The target is a porin family protein from Solimonas: MNFLKSGIAAALLVGPCLAFAATPGYLDGYYTADSKLKVHVPGAGSGDDSGDGYGLRVAAPIGDTLFVAAEYQTANLDDSDTDIDQIRAGLGFMMGEQLRFGGLAEYVHLKLDAGGGDSSTPDGYGLHGRIEFAPLPAATLYGQLGYVRVSDHGSADGLEWQVGAAYNFTPMFGAFADYRSTDLKDSDNVDIKLDDVRLGLRWNFGAM

The starting nanobody (VHH), numbered sequentially along its chain: EVQLVESGGGLVQAGGSLRLSCVASGITLDKYRTAWYRQPPGNERDWVATIYFVFDIYADSVKGRFTVSRDNAKNTLYLQMNSLEPEDTATYYCWDKRYDIWGQGTLVTVSS

Predicted complex (target, then binder):
């Protein structure tokens, strides 16, 4: 496992430069405690693999309602020794106070690399609805549901959902846990499922 | 033209081993989806094994005994068959999903 992913280092250096927005932005560093890839090929059975890795994500507000988001995530699958890398970047909006609603449109770039020239780099987009609820001033529960379409030599599309919780120990620092499931079907009806359990730390910026 | 040609079949005694080859011409086999099927005498064609990207997927009846693999440099799909049983007697075919094309088949006979 390579601990010096360029995305993590770059994101840490960029975060402080966004400090002056009215609504706090955040930078998350996380461990993918369980990353699973499962395929089901009609008439030919199923295969699965799992592993772990790391990730970094940032959300930065633009004014009162808009935000930009970016994410880099990597995991290595144990059985196939395949790296799954994800880069996502997008624009969204959130409205509300204790209970917030919004959406996010993002570019999605995946890279699955098994070595020896065996790689796949599908890319495309995701469109998501998002809800956030603050049961306490320091706590946020969140959910996201959307549609993802990616393509390389063929296309796959389907539903993606995420649920999670974040808690701020101080106004500047907190922790989170969440689960993301991406459930795609390609043009040959092969089911492709990617699930991620993520645990991490959050640095809040711009609300100071 | 696009062709798949299987070879390596023959007569083998139970408990023996064979390695089948499927050489592709006119296309490049990729890791997307290729498979081996077999047709026992007097029966319908049954699925044996599939390569889907990094996953090697096997029918329950051959799991642990058969291994599918690919050599990209030789544009060839392989099926290694170990611990053969008389029930494995069949004509074996390779199949490529991209072109939906089958080979001519290679006969494997396992004697008891």

All structures and binding outcomes here are computed predictions, with no experiments behind them.

## Variant 1: K31->I/R33->Y

The predicted effect of K31->I/R33->Y is that binding gets stronger. In CDR1, K31 only grazes target S119, and I31 grazes D118 and S120 instead. Y33 keeps R33's contact with target V41 but gives up a hydrogen bond to the P42 backbone. A ring may suit that valine better than a flexible cation, though neither change is tested alone. This becomes the incumbent.

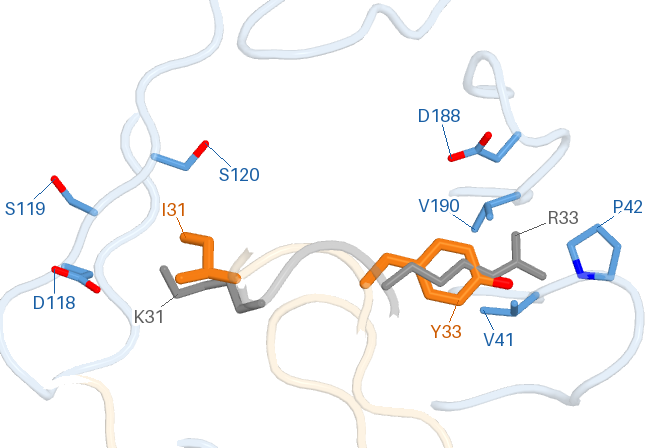
K31->I/R33->Y near target V41, P42 and D118 to S120, with old side chains gray, new ones orange and target residues blue. Only one of the repeated predictions is pictured each time, with dashes for its possible hydrogen bonds; some don't hold up in repeat predictions, and the text doesn't count them.

## Variant 2: I57->R

For I57->R, the model expects binding to fall sharply. In CDR2, I57 lies against target V41, G45 and S46, while the arginine variant cannot be placed reliably. That uncharged patch probably offers a charge little compensation for lost water. I57 stays.

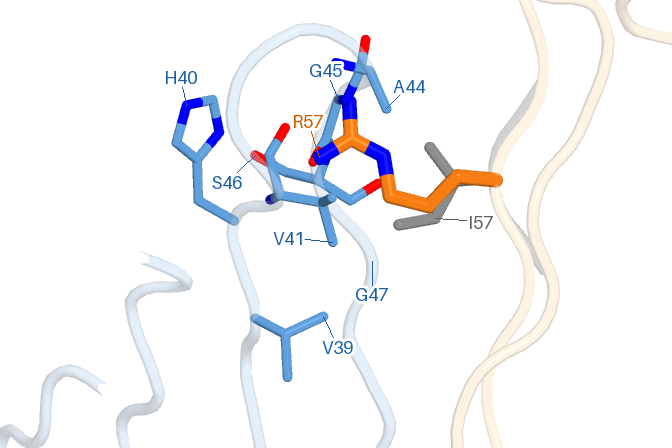
I57->R near target V41, G45 and S46, with the variant laid onto the earlier design's pose.

## Variant 3: F55->W/K97->L

Set against the incumbent, F55->W/K97->L is predicted to be a much weaker binder. F55 in CDR2 covers target L37, V39 and G47 to D49. The larger W55 keeps L37 and V39 but trades the rest for T82 and L112. In CDR3, L97 cannot form K97's salt bridge to target D188.

The pose shifts, giving framework Y37 and W47 hydrogen bonds to the target backbone but pulling Y33 and I57 off target V41. Either change could be responsible, and both are dropped.

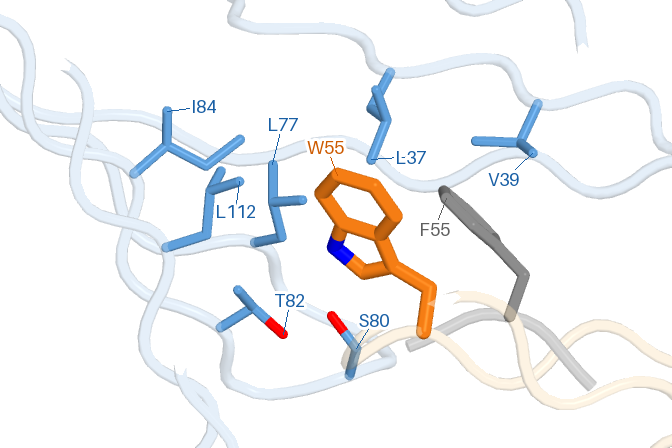
F55->W near target L37, V39, T82 and L112.

## Variant 4: Y33->F

Y33->F is expected to weaken binding. Both rings rest on target V41, and framework R70 even gains a salt bridge to target D118. The tyrosine hydroxyl seems to matter, but the contacts don't show why. Y33 stays.

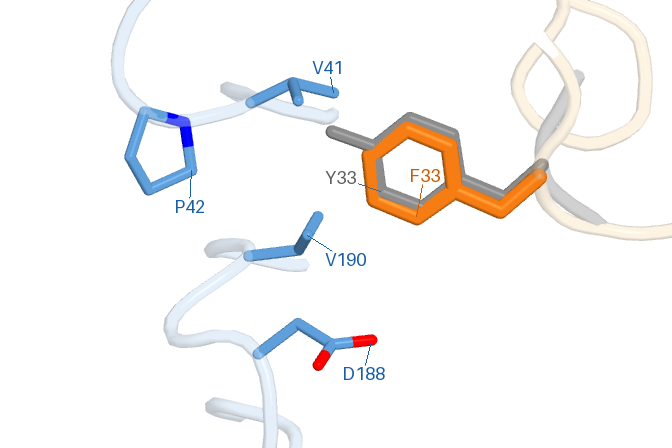
Y33->F near target V41, P42, D188 and V190.

## Variant 5: F53->Y/F55->Y

With F53->Y/F55->Y, the model expects a steep drop in binding. In CDR2, F53 sits against target T82 and L112, whereas Y53 contacts S120. Y55 keeps most of F55's partners but loses target D48. Nearby, binder Y52 slides off target V39 and V41 toward D186 and I192. The added hydroxyls may disturb the loop's nonpolar fit, and the incumbent stands.

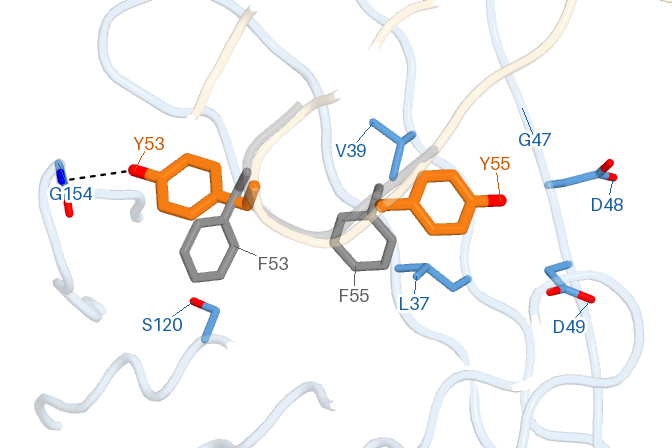
F53->Y/F55->Y near target L37, V39, G47 to D49 and S120, with the old binder laid onto the new pose.

## Variant 6: I57->F

The I57->F variant is predicted to bind more strongly than the incumbent. F57 keeps target V41, G45 and S46 and adds A44. Small residues leave a strand's backbone exposed, and a flat ring plausibly covers it better than a branched side chain. Binder Y33 also reaches target V190, and R70 pairs with target D118. F57 is carried forward.

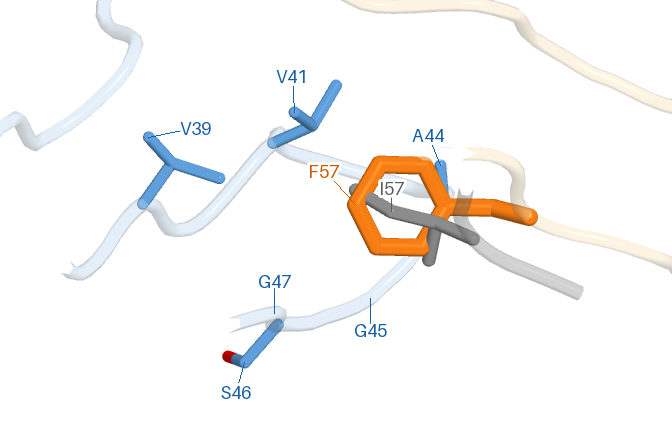
I57->F near target V41 and A44 to S46.

## Variant 7: F57->Q

The predicted effect of F57->Q is much weaker binding. The ring's cover over target V41 and A44 to S46 is gone, and no dependable pose emerges. Glutamine is neutral, which suggests that avoiding charge is not enough and the patch wants nonpolar surface. F57 stays.

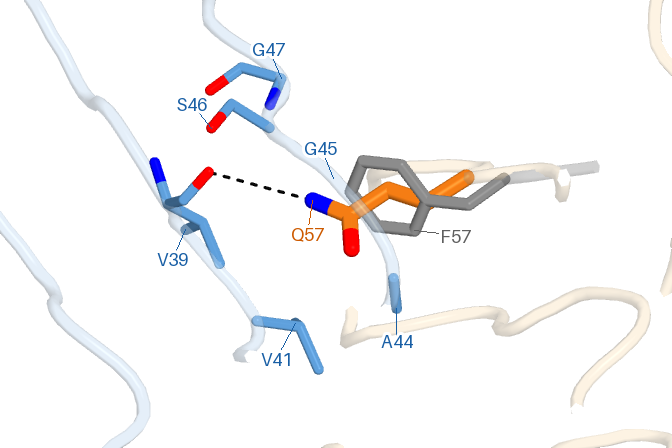
F57->Q near target V41 and A44 to S46.

## Variant 8: Y32->W/K97->N

For Y32->W/K97->N, the model expects binding to rise. In CDR1, W32 both touches and hydrogen-bonds to target S120, as Y32 does. K97 by now merely rests against target D188, and N97 makes a hydrogen bond to it. The broader ring or the amide could be helping, and the two enter the incumbent together.

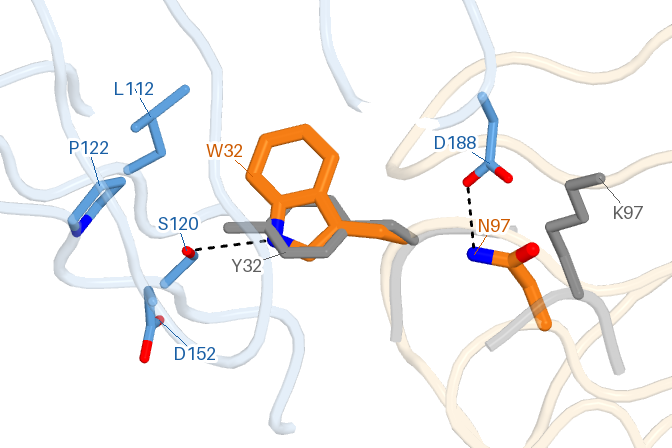
Y32->W/K97->N near target L112, S120 and D188.

## Variant 9: Y52->G

Y52->G is predicted to bind far more weakly than the incumbent. Y52 lays its ring on target V39, V41 and V190 and hydrogen-bonds to D186, while glycine makes no lasting contact. The binder shifts, with Y33 moving onto target V39 and W32 losing its bond to target S120. The tyrosine appears to anchor the pose, and it stays.

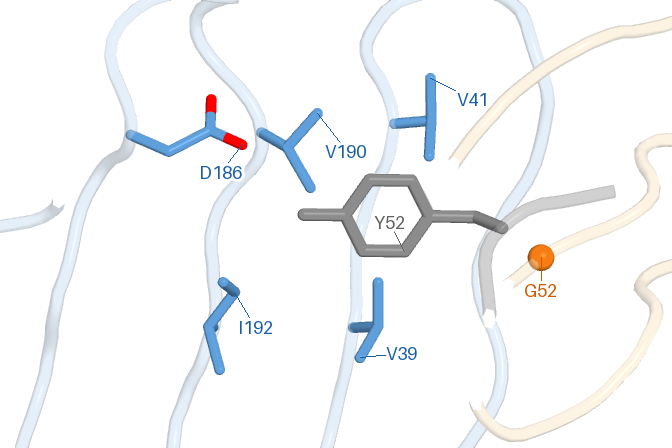
Y52->G near target V39, V41, D186 and V190.

## Variant 10: N97->D

N97->D is expected to leave binding neither stronger nor weaker. The hydrogen bond to target D188 gives way to a negative charge close to that aspartate. Repulsion would normally cost something, and the contacts don't explain the tolerance. The incumbent keeps N97.

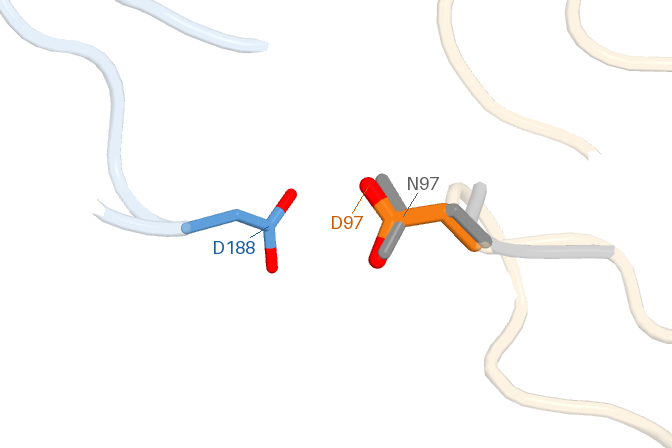
N97->D near target D188.

## Variant 11: Y52->H/F57->N

The model expects binding to fall a long way with Y52->H/F57->N. Both original rings touch target V41, with Y52 also covering V39 and V190 and F57 covering A44 to S46. With smaller, more polar replacements, the model finds no convincing placement. Lost nonpolar surface is a reasonable explanation, though the blame can't be divided. Neither change is kept.

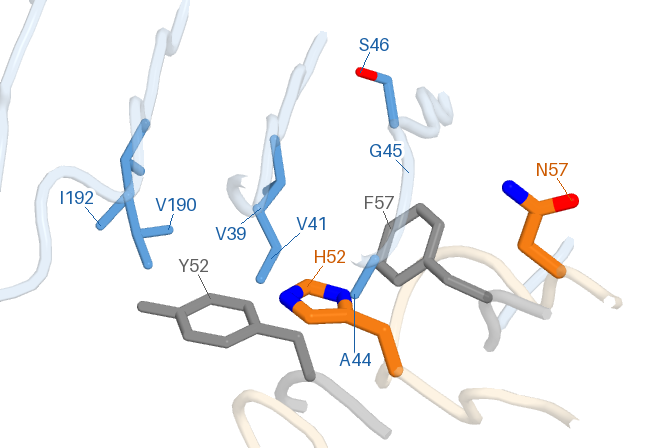
Y52->H/F57->N near target V39, V41, A44 to S46 and V190.

## Variant 12: F55->Y

Compared with the incumbent, F55->Y is a weaker predicted binder. Y55 holds target V39, G47 and D48 but loses L37 and D49, and binder F53 also comes off L37. The site seems to fit phenylalanine closely, with little room for an extra polar group. F55 stays.

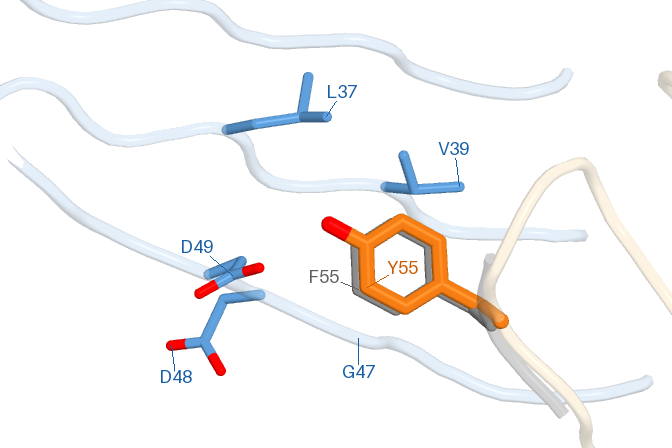
F55->Y near target L37, V39 and G47 to D49.

## Variant 13: W32->N/F57->Y

The computed effect of W32->N/F57->Y is a large loss of binding. N32 has no steady partner, so W32's hold on target S120 disappears, and binder Y33 leaves target D188. Y57 keeps F57's contacts and adds a hydrogen bond to the target V39 backbone. That points toward position 32, but a cost from burying the new hydroxyl can't be excluded. Both changes are dropped.

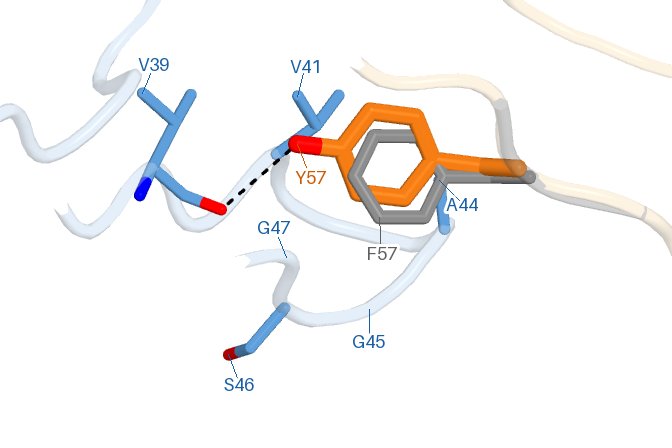
F57->Y near target V39, V41 and A44 to S46.

## Variant 14: F57->S/R98->Q

For F57->S/R98->Q, the model expects binding to fall heavily. S57 touches target A44 and hydrogen-bonds to its backbone, but leaves V41, G45 and S46. In CDR3, Q98 replaces R98's contact with target H153 by a hydrogen bond to its backbone. Binder W32 also moves toward target V39 and I192, losing its bond to S120. The new hydrogen bonds apparently can't repay what the pair gives up, so the incumbent stands.

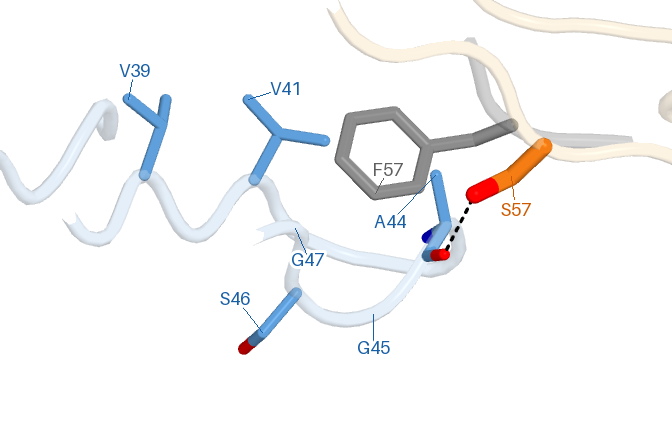
F57->S near target V41 and A44 to S46.

## Variant 15: V54->N

The V54->N variant is predicted to bind more weakly than the incumbent. In CDR2, N54 keeps valine's contact with target S80 and adds a hydrogen bond to T82, but binder F53 loses target L37. The polar gain may come at the expense of the neighboring ring's fit. V54 stays.

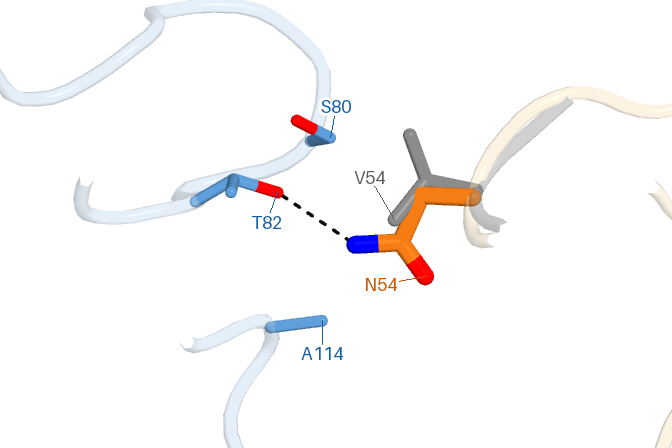
V54->N near target S80, T82 and A114.

## Variant 16: F57->I

F57->I is expected to make binding much weaker. The restored isoleucine touches the same target residues as the ring, V41 and A44 to S46, so the contacts alone don't explain the drop. The direction agrees with variant 6, suggesting that how closely a side chain covers this strand matters. F57 stays.

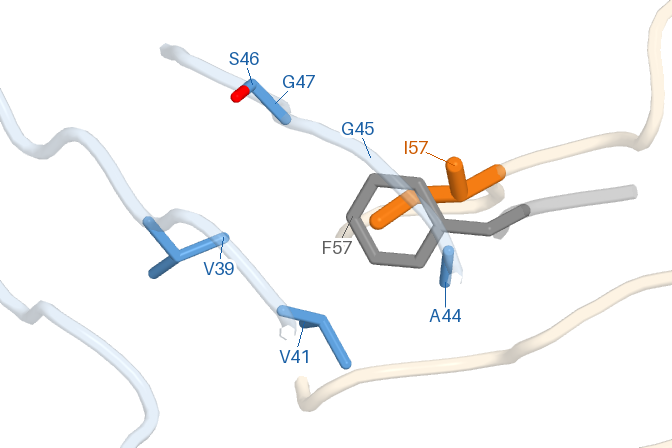
F57->I near target V41 and A44 to S46.

## The resulting design

The best design is variant 8, carrying K31->I/Y32->W/R33->Y/I57->F/K97->N. Its interface is modelled with confidence, and it is predicted to bind far more strongly than the start.

Its sequence is: EVQLVESGGGLVQAGGSLRLSCVASGITLDIWYTAWYRQPPGNERDWVATIYFVFDFYADSVKGRFTVSRDNAKNTLYLQMNSLEPEDTATYYCWDNRYDIWGQGTLVTVSS

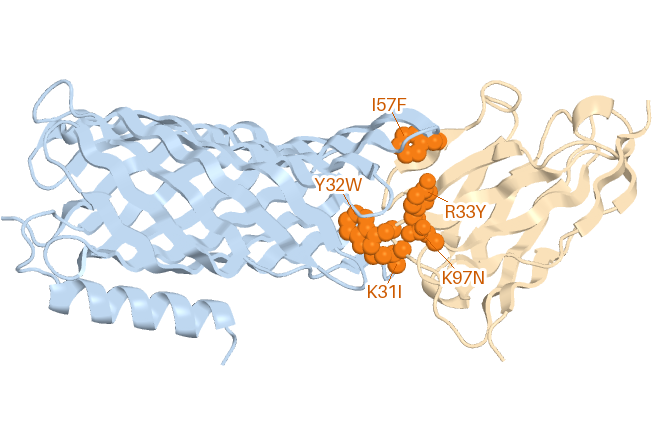
The whole final complex, with the target pale blue, the binder pale orange and side chains that differ from the start as orange spheres.

## What this target wants

The predictions favor an aromatic CDR2 spread across the target's nonpolar and small strand residues. Binder Y52 covers target V39, V41 and V190 while bonding to D186. F55 covers target L37, V39 and G47 to D49, and F57 lies along V41 and A44 to S46. F53 fits against target L37, T82, L112 and A114, although it is never varied alone. Valine is preferred to asparagine at binder position 54.

In CDR1, the predictions favor tyrosine over phenylalanine at 33, against target V41, D188 and V190. I31 and W32 sit by target D118 to S120, but their individual contributions are not isolated. Framework R70 and N72 supply polar contacts to target D118. Position 97 in CDR3 looks more forgiving, accepting asparagine or aspartate beside target D188.

The changes to avoid are removing the ring at 52, adding a hydroxyl at 55, and putting a charged, polar or branched side chain in place of F57. On this surface, the predictions do not reward extra hydrogen bonds that come with a poorer aromatic fit.